# Designing a minibinder against a Thermodesulfobacterium protein

A protein surface that mixes oily side chains with charged ones poses an awkward chemical problem. A binder gains by covering the nonpolar parts, but every polar group it strips of water needs a new partner. Here the surface belonged to an alkyl hydroperoxide reductase subunit C/thiol specific antioxidant domain-containing protein from Thermodesulfobacterium, and the binder was a 66-residue miniprotein.

All the structures and binding changes below were computed, and none was measured.

Target sequence: MRFRKGLMVLVLCVFLGVSSGYTSSLNFEYYTYKGAKHSLTNHRGKYVLLNLFASYCASCMIELNALNKISKVCPASKVQVVSLMVDKESGYLLPKLVNSKQLTYEVGLAPNNLNKIFPDFSKVPTTYLLNPEGKVIEKMIGFKSAGAFLNILNKYVSCN

Starting binder: NLIKLIKLIKYLQSPAAVAAAVAASNGDDDDDDDDDDLAASYAAQGVNFDELRQWEQFMLQDLLDQ

A model of the two together, with the target as the first chain:
Amino acid sequence: MRFRKGLMVLVLCVFLGVSSGYTSSLNFEYYTYKGAKHSLTNHRGKYVLLNLFASYCASCMIELNALNKISKVCPASKVQVVSLMVDKESGYLLPKLVNSKQLTYEVGLAPNNLNKIFPDFSKVPTTYLLNPEGKVIEKMIGFKSAGAFLNILNKYVSCN
Amino acid sequence: NLIKLIKLIKYLQSPAAVAAAVAASNGDDDDDDDDDDLAASYAAQGVNFDELRQWEQFMLQDLLDQ
């Protein structure tokens, strides 16, 4: 009978003290599809689903419909949805996209230097969940259904 | 132009767009085809394939209007 438990306990304690890769509040500006300049700080006090998509991404197009459902079922005082197109040269298509899908949430263009803001961003769709202080608390890579978004959101806020 | 064409090709080659094309064929699709499984998986998630084709048509029209 020998004791090697000290190493296992120390490893477990280190993992229980998990640190997030996102320790600072996000702050950047973006343009809506109508050309209005918005700041991410406009959404402080709310949870924010910050969605990155592209015109050439078919699963992104499906996900926009899911996000539109979220924007309607979650209280607007508590949850903000923002979708930003990363292929900005296709931004002239956004009015058509918003109209054809009847999107009722905030849609616009991603800022320049997106990889400075999100160094771990590599593919679309990707959605970040921000807390009311503007800190990233979840990263969702790939397509998510409305149900999957709700399951994640319900960890933090009631969308009923 | 070439950029618009490349983006349309990327869209058409995506797994979701392939699944939509398989679902529309509806024909003599037999069991050996992984694309049929992919289409069924997307349909089970509530994917509306008509919306994918609507965006495809917008991108095609945009290309042709050049």
């Amino acid at each position: 009978m020998r004791f090697r438990k000290g190493l296992m306990v120390l490893v477990l304690c280190v993992f229980l003290g998990v640190s997030s890769g996102y320790t600072s509040s996000l702050n950047f500006e973006y343009y809506t599809y109508k050309g209005a300049k918005h700041s991410l700080t406009n959404h402080r006090g709310k949870y924010v689903l910050l969605n990155l998509f592209a015109s050439y991404c078919a699963s992104c197009m499906i996900e926009l419909n899911a996000l539109n459902k979220i924007s309607k079922v979650c209280p607007a005082s508590k949850v903000q949805v923002v979708s930003l197109m990363v292929d900005k040269e296709s931004g002239y298509l956004l009015p058509k996209l918003v109209n054809s899908k009847q999107l009722t949430y905030e849609v616009g263009l991603a800022p320049n230097n997106l990889n400075k803001i999100f160094p771990d961003f590599s593919k679309v769709p990707t959605t970040y969940l921000l807390n009311p202080e503007g800190k990233v608390i979840e990263k969702m890579i790939g397509f998510k259904s409305a149900g999957a978004f709700l399951n994640i959101l319900n960890k933090y806020v009631s969308c009923n | 132009n070439l950029i618009k064409l490349i983006k349309l090709i990327k869209y058409l080659q995506s797994p979701a767009a392939v699944a939509a094309a398989v679902a529309a064929s509806n024909g003599d699709d037999d069991d050996d085809d992984d694309d049929d499984d992919l289409a069924a998986s997307y349909a089970a998630q509530g994917v509306n394939f008509d919306e994918l084709r609507q965006w495809e048509q917008f991108m095609l029209q945009d290309l042709l209007d050049q």

A script chose the substitutions, all in the binder, and each mutant was compared with the incumbent, the best design up to that point. The starting binder could not be placed reliably on the target, so none of its residues had known contacts.

## K10R, V47N, E51K and D62W

The first mutant combined K10R in helix 1, V47N in a loop, and E51K and D62W in helix 3. Computationally, it bound less favorably than the incumbent. Trading two acids for a lysine and a tryptophan made the binder less negative, but its position remained uncertain, leaving no contacts to explain the loss.

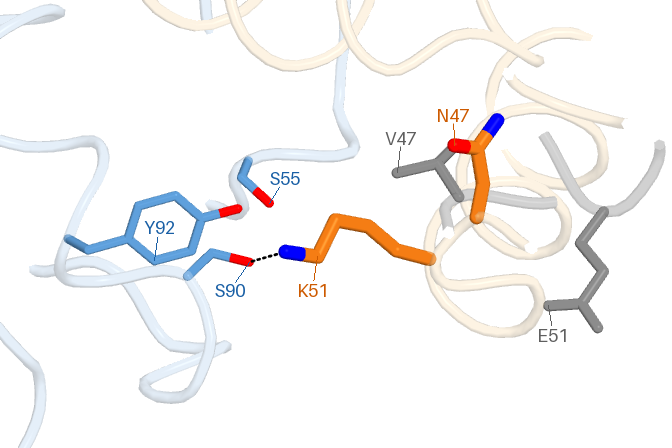
E51K and V47N near target S55, S90 and Y92, with the old binder overlaid on the new pose; old side chains are gray, new ones orange and target residues blue. Only one of the repeated predictions is pictured each time, with dashes for its possible hydrogen bonds; a bond that most other predictions lack is treated as absent in the text.

## Q45W, E51K, W55Y and F58Y

Q45W put a large ring on helix 2, while E51K, W55Y and F58Y reversed a charge and swapped two aromatics on helix 3. The set weakened predicted binding. Tyrosine offers both a ring and a hydroxyl, but no dependable interface formed around either.

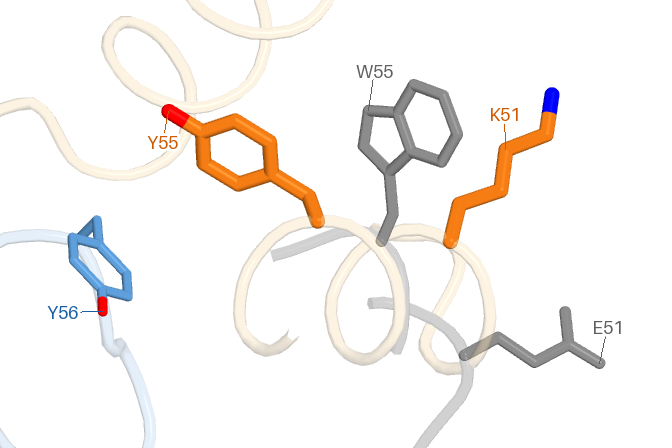
W55Y and E51K near target Y56, with the binders overlaid.

## Y11E and E51T

Y11E replaced a helix 1 ring with an acid, and E51T removed an acid from helix 3. The computed outcome was negative for binding. Net charge was unchanged, so lost aromatic surface or relocated charge may have mattered, though there was no trustworthy pose to check.

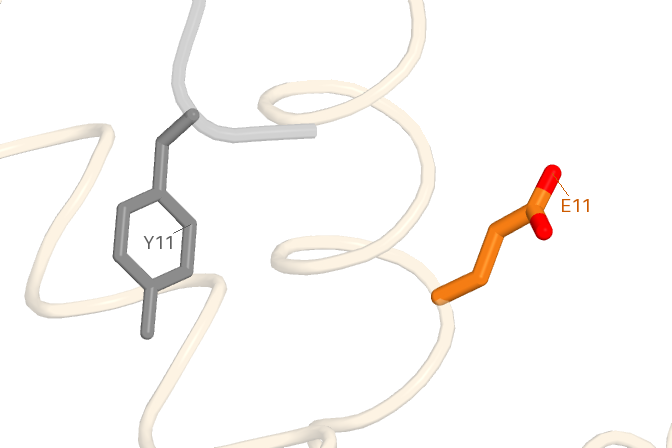
Y11E with the binders overlaid and no target residue close enough to draw.

## L52Q, W55R, F58Y and D62E

All four substitutions fell on helix 3: L52Q, W55R and F58Y increased its polarity, and D62E lengthened an acid. Predicted binding dropped. The helix had less oily surface to bury, a possible cause that the unresolved docking could not confirm.

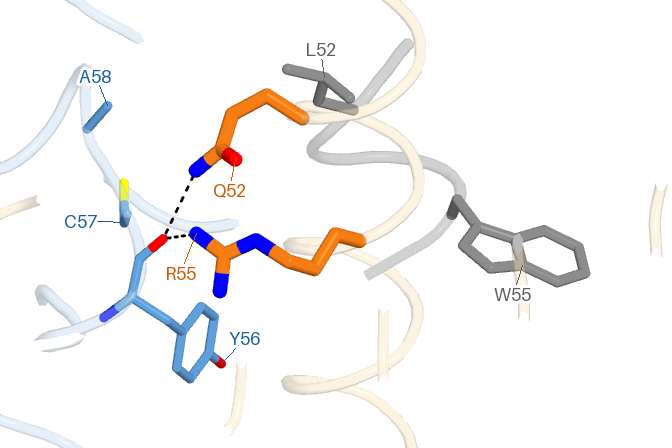
W55R and L52Q near target Y56, C57 and A58, with the binders overlaid.

## K4V, Y11W, W55V and F58E

K4V and Y11W made helix 1 more hydrophobic, while W55V and F58E took two rings off helix 3. In the model, this mutant compared unfavorably with the incumbent. It found no well-defined position, and the effects of the two helices could not be separated.

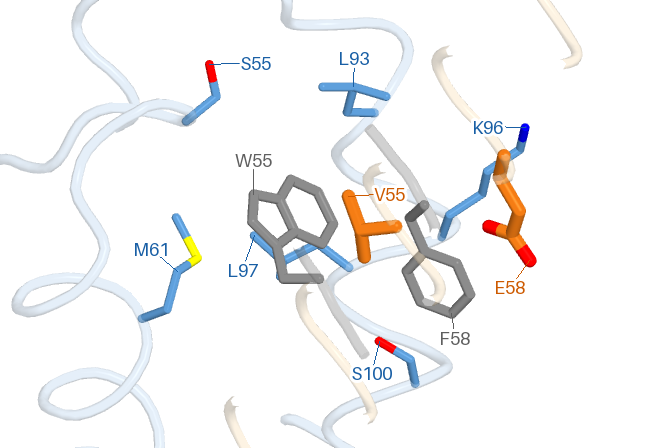
W55V and F58E beside target S55, M61, L93, K96, L97 and S100.

## W55M and D62V

On helix 3, W55M exchanged a rigid ring for a flexible chain, and D62V made an acidic position nonpolar. The pair weakened modelled binding. Both old side chains could form hydrogen bonds that their replacements could not, but no contacts tied that to the result.

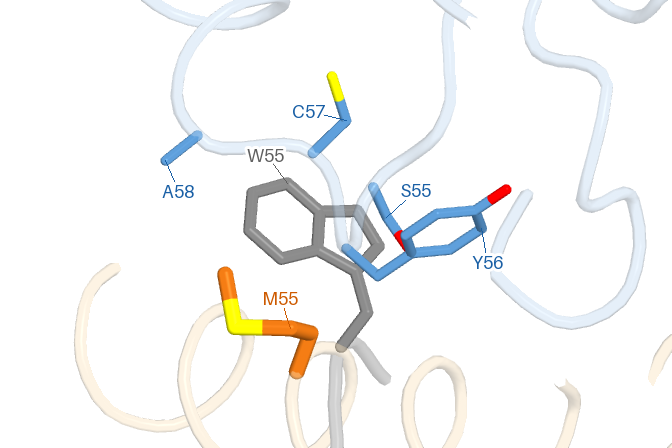
W55M near target S55, Y56, C57 and A58, with the binders overlaid.

## K10M, L52F, W55Y and D62V

K10M removed a charge from helix 1, alongside L52F, W55Y and D62V on helix 3. Against the incumbent, the computed effect on binding was negative. Two charged residues had become hydrophobic, yet the binder still had no convincing place on the target.

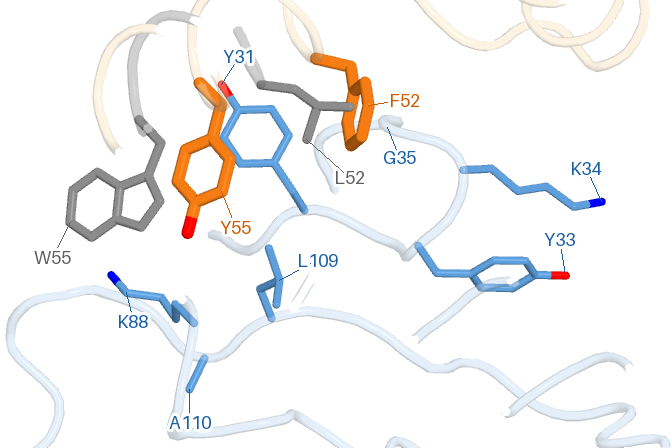
W55Y and L52F near target Y31, Y33, K34, G35, K88, L109 and A110, with the binders overlaid.

## F58Y and D62Q

F58Y added a hydroxyl to a helix 3 ring, and D62Q put a neutral amide one turn along. Expected binding fell. Even these modest changes left the pose in doubt and the loss unexplained.

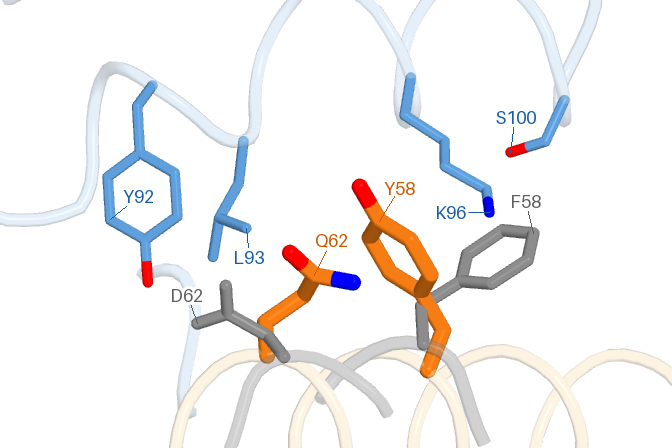
D62Q and F58Y beside target Y92, L93, K96 and S100.

## Y11A and D62I

Y11A cut a helix 1 side chain back to a methyl group, and D62I added a branched hydrocarbon to helix 3. Computationally, the incumbent bound better. Alanine suits helices but offers little surface for packing; without a credible complex, neither substitution could be singled out.

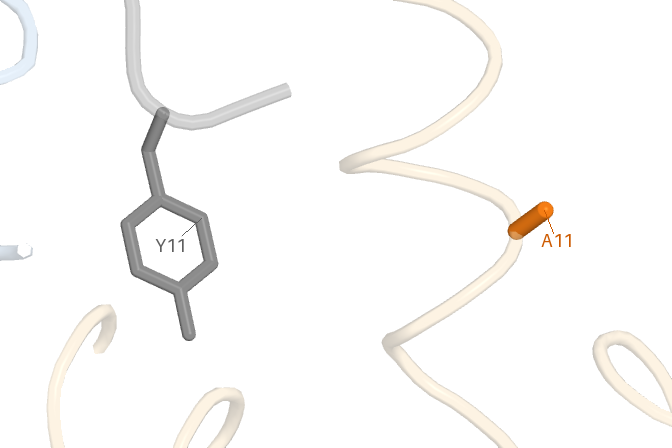
Y11A with the binders overlaid and no target residue within drawing range.

## K7R, E51R, L52F and D62N

K7R kept a positive charge on helix 1, while E51R, L52F and D62N made helix 3 bulkier and less acidic. Together they weakened predicted binding. Arginine can make strong salt bridges, but no reliable ones emerged.

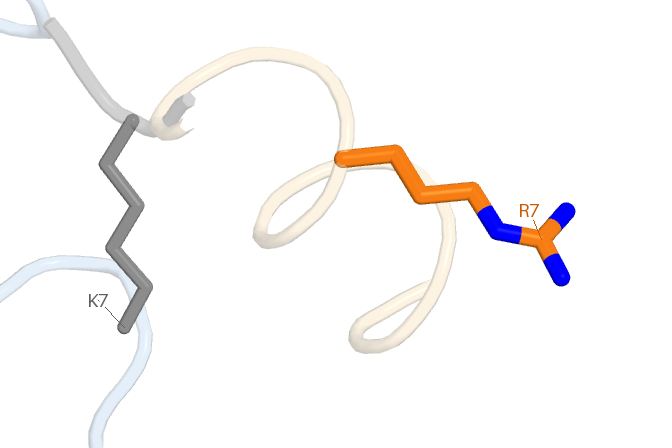
K7R with the binders overlaid and no target residue near enough to show.

## Q45Y and D62M

Q45Y on helix 2 and D62M on helix 3 replaced polar residues with greasier ones. The modelled outcome for binding was negative. Extra hydrophobic surface helps when it meets a matching patch, and none could be identified.

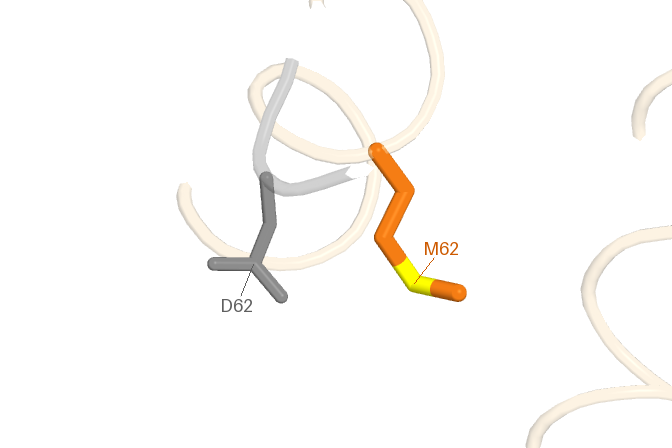
D62M with the binders overlaid and no target residue drawn.

## K4M, V47S, L52I and F58Y

This mutant carried K4M in helix 1, V47S in the loop, and L52I and F58Y in helix 3. Its predicted binding declined. Every mutant containing F58Y had now lost, but always with other substitutions and an uncertain pose, so the tyrosine could not be blamed alone.

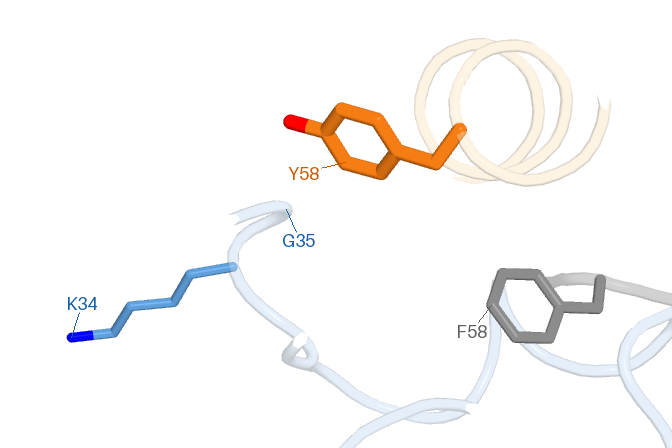
F58Y near target K34 and G35, with the binders overlaid.

## Y11D and L52I

Y11D put a short acid in place of the helix 1 ring, and L52I moved a helix 3 branch closer to the backbone. Computed binding compared unfavorably with that of the incumbent, still the starting design. Both replacements favor helices less than the originals, a possible cost, though the placement was too doubtful to explain anything.

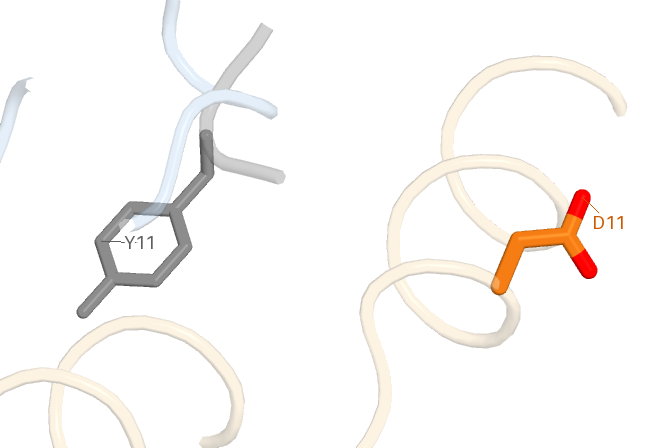
Y11D with the binders overlaid and no target residue close enough to appear.

## K10M and F58I

K10M on helix 1 was paired with F58I on helix 3, two positions without established contacts. The pair greatly strengthened predicted binding, and this mutant became the incumbent.

The binder now had a defined position. Its M10 rested against target Y56, and its I58 against target K96. Methionine can mold itself to an aromatic ring without burying a charge, while isoleucine may have fitted the hydrocarbon stem of the lysine better than phenylalanine did. K10M had already appeared in a losing combination, and F58I was never tested alone, so the credit belonged to the pair.

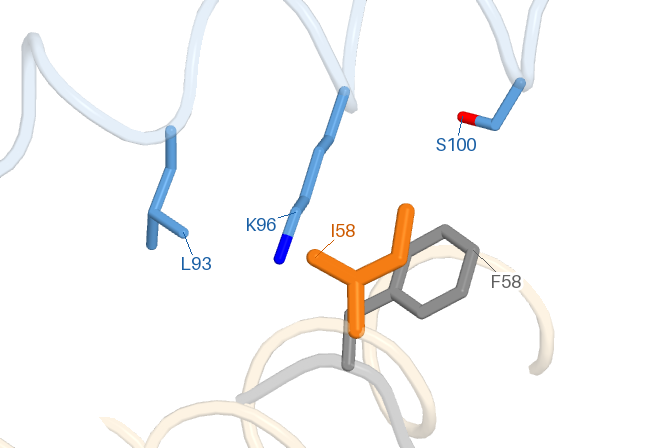
F58I beside target L93, K96 and S100.

## Y11L and L52N

Y11L and L52N altered two residues in the incumbent's interface. On helix 1, binder Y11 lay against target Y56, C57, A58 and M61, and made a backbone-to-backbone hydrogen bond with Y56. On helix 3, binder L52 touched target A58 and I62.

The computed outcome was strongly negative for binding, and the incumbent stayed. The mutant could no longer be placed with confidence. Leucine probably covered less than the tyrosine ring had, and asparagine brought a polar amide to a nonpolar patch. Either could have undone the packing around target A58.

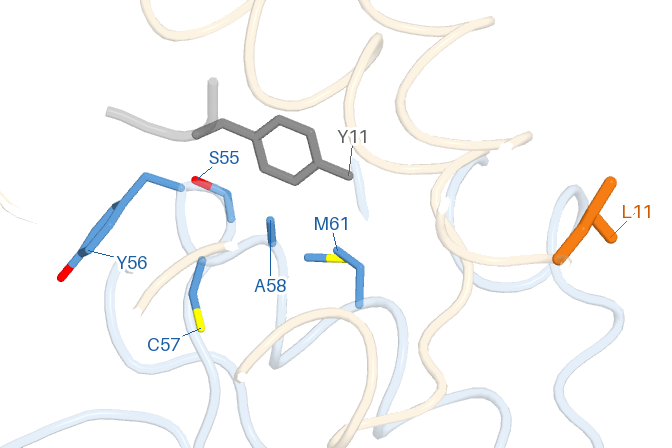
Y11L beside target S55, Y56, C57, A58 and M61, with the two designs superimposed.

## P15L, A44E, Q45E and E51D

P15L on helix 1 and A44E on helix 2 changed residues with no persistent target contact. Q45E, also on helix 2, replaced a glutamine that leaned on target F143. E51D shortened a helix 3 acid that packed against and hydrogen-bonded to target N65, and whose backbone hydrogen-bonded to target K101.

Predicted binding rose sharply, and all four substitutions were carried forward.

Binder E45 kept the F143 contact, added packing against target A66 and S145, formed a salt bridge with K69 and hydrogen-bonded to the backbone of A146. Binder E44 hydrogen-bonded to target S145. Binder D51 kept a hydrogen bond to target N65, though not the packing, and now met K101 through a salt bridge. The acids plausibly suited this region because it offered positive charges and hydrogen-bond donors.

Binder L15 only grazed target A58, so any benefit may have come from removing a proline from a helix. Nearby, binder S14 lost its packing on target A58, and binder A16 its packing on A58 and S59. Meanwhile, binder V18 gained contact with target S59 and I62, and binder L38 with target F143. No mutant isolated any one substitution's share.

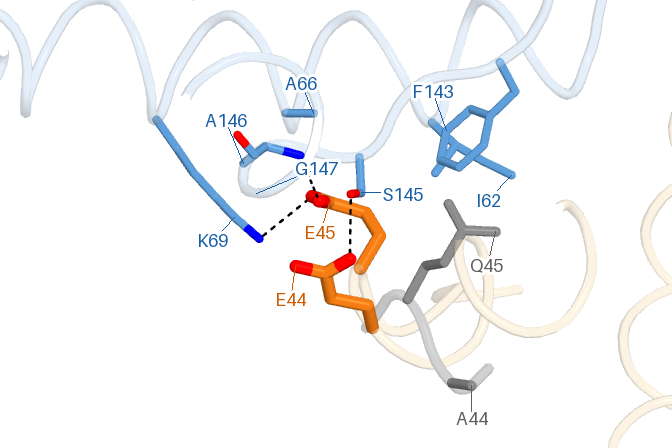
Q45E and A44E beside target I62, A66, K69, F143, S145, A146 and G147.

## The final design

The best design overall carried K10M, P15L, A44E, Q45E, E51D and F58I. It had a confidently modelled interface and far better predicted binding than the start.

Final binder: NLIKLIKLIMYLQSLAAVAAAVAASNGDDDDDDDDDDLAASYAEEGVNFDDLRQWEQIMLQDLLDQ

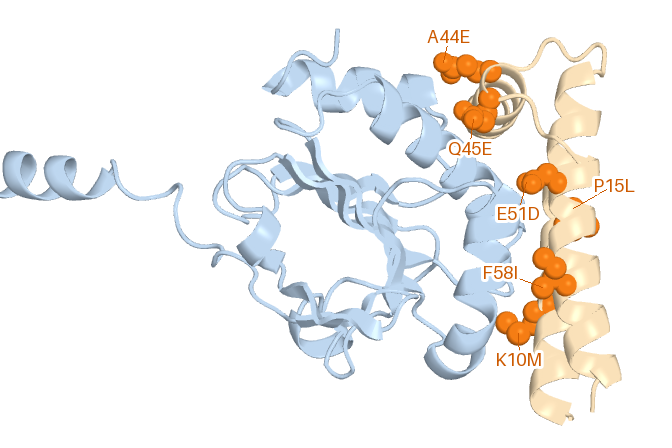
The whole final complex, with the target pale blue, the binder pale orange and side chains that differ from the start as orange spheres.

## What this target wants from a binder

The predictions favor a nonpolar center built from several helices. On the binder, that means an aromatic Y11 over target Y56, C57, A58 and M61, a flexible M10 beside target Y56, and aliphatic V18 and L52 against target A58 and I62. Binder W55 spreads across target S55, M61, L93 and L97 and hydrogen-bonds to the S55 backbone. Binder I58 meets target K96, while binder L38 and Y42 cover target F143.

Around that center, they favor polar groups with specific partners. Acids at binder positions 45 and 51 pair with target K69 and K101, and binder E44 and D62 hydrogen-bond to target S145 and Y92, respectively. Binder K7 supplies the opposite charge for target D87 and E89.

The clearest thing to avoid is shrinking binder Y11 while making L52 polar. Mutants that replaced binder W55 or D62, or put a positive charge at position 51, also fared worse in the model, although that evidence is weaker because they combined substitutions and lacked reliable poses. Overall, the predictions favor keeping the packed center intact and matching each charge around it to its neighbor on the target.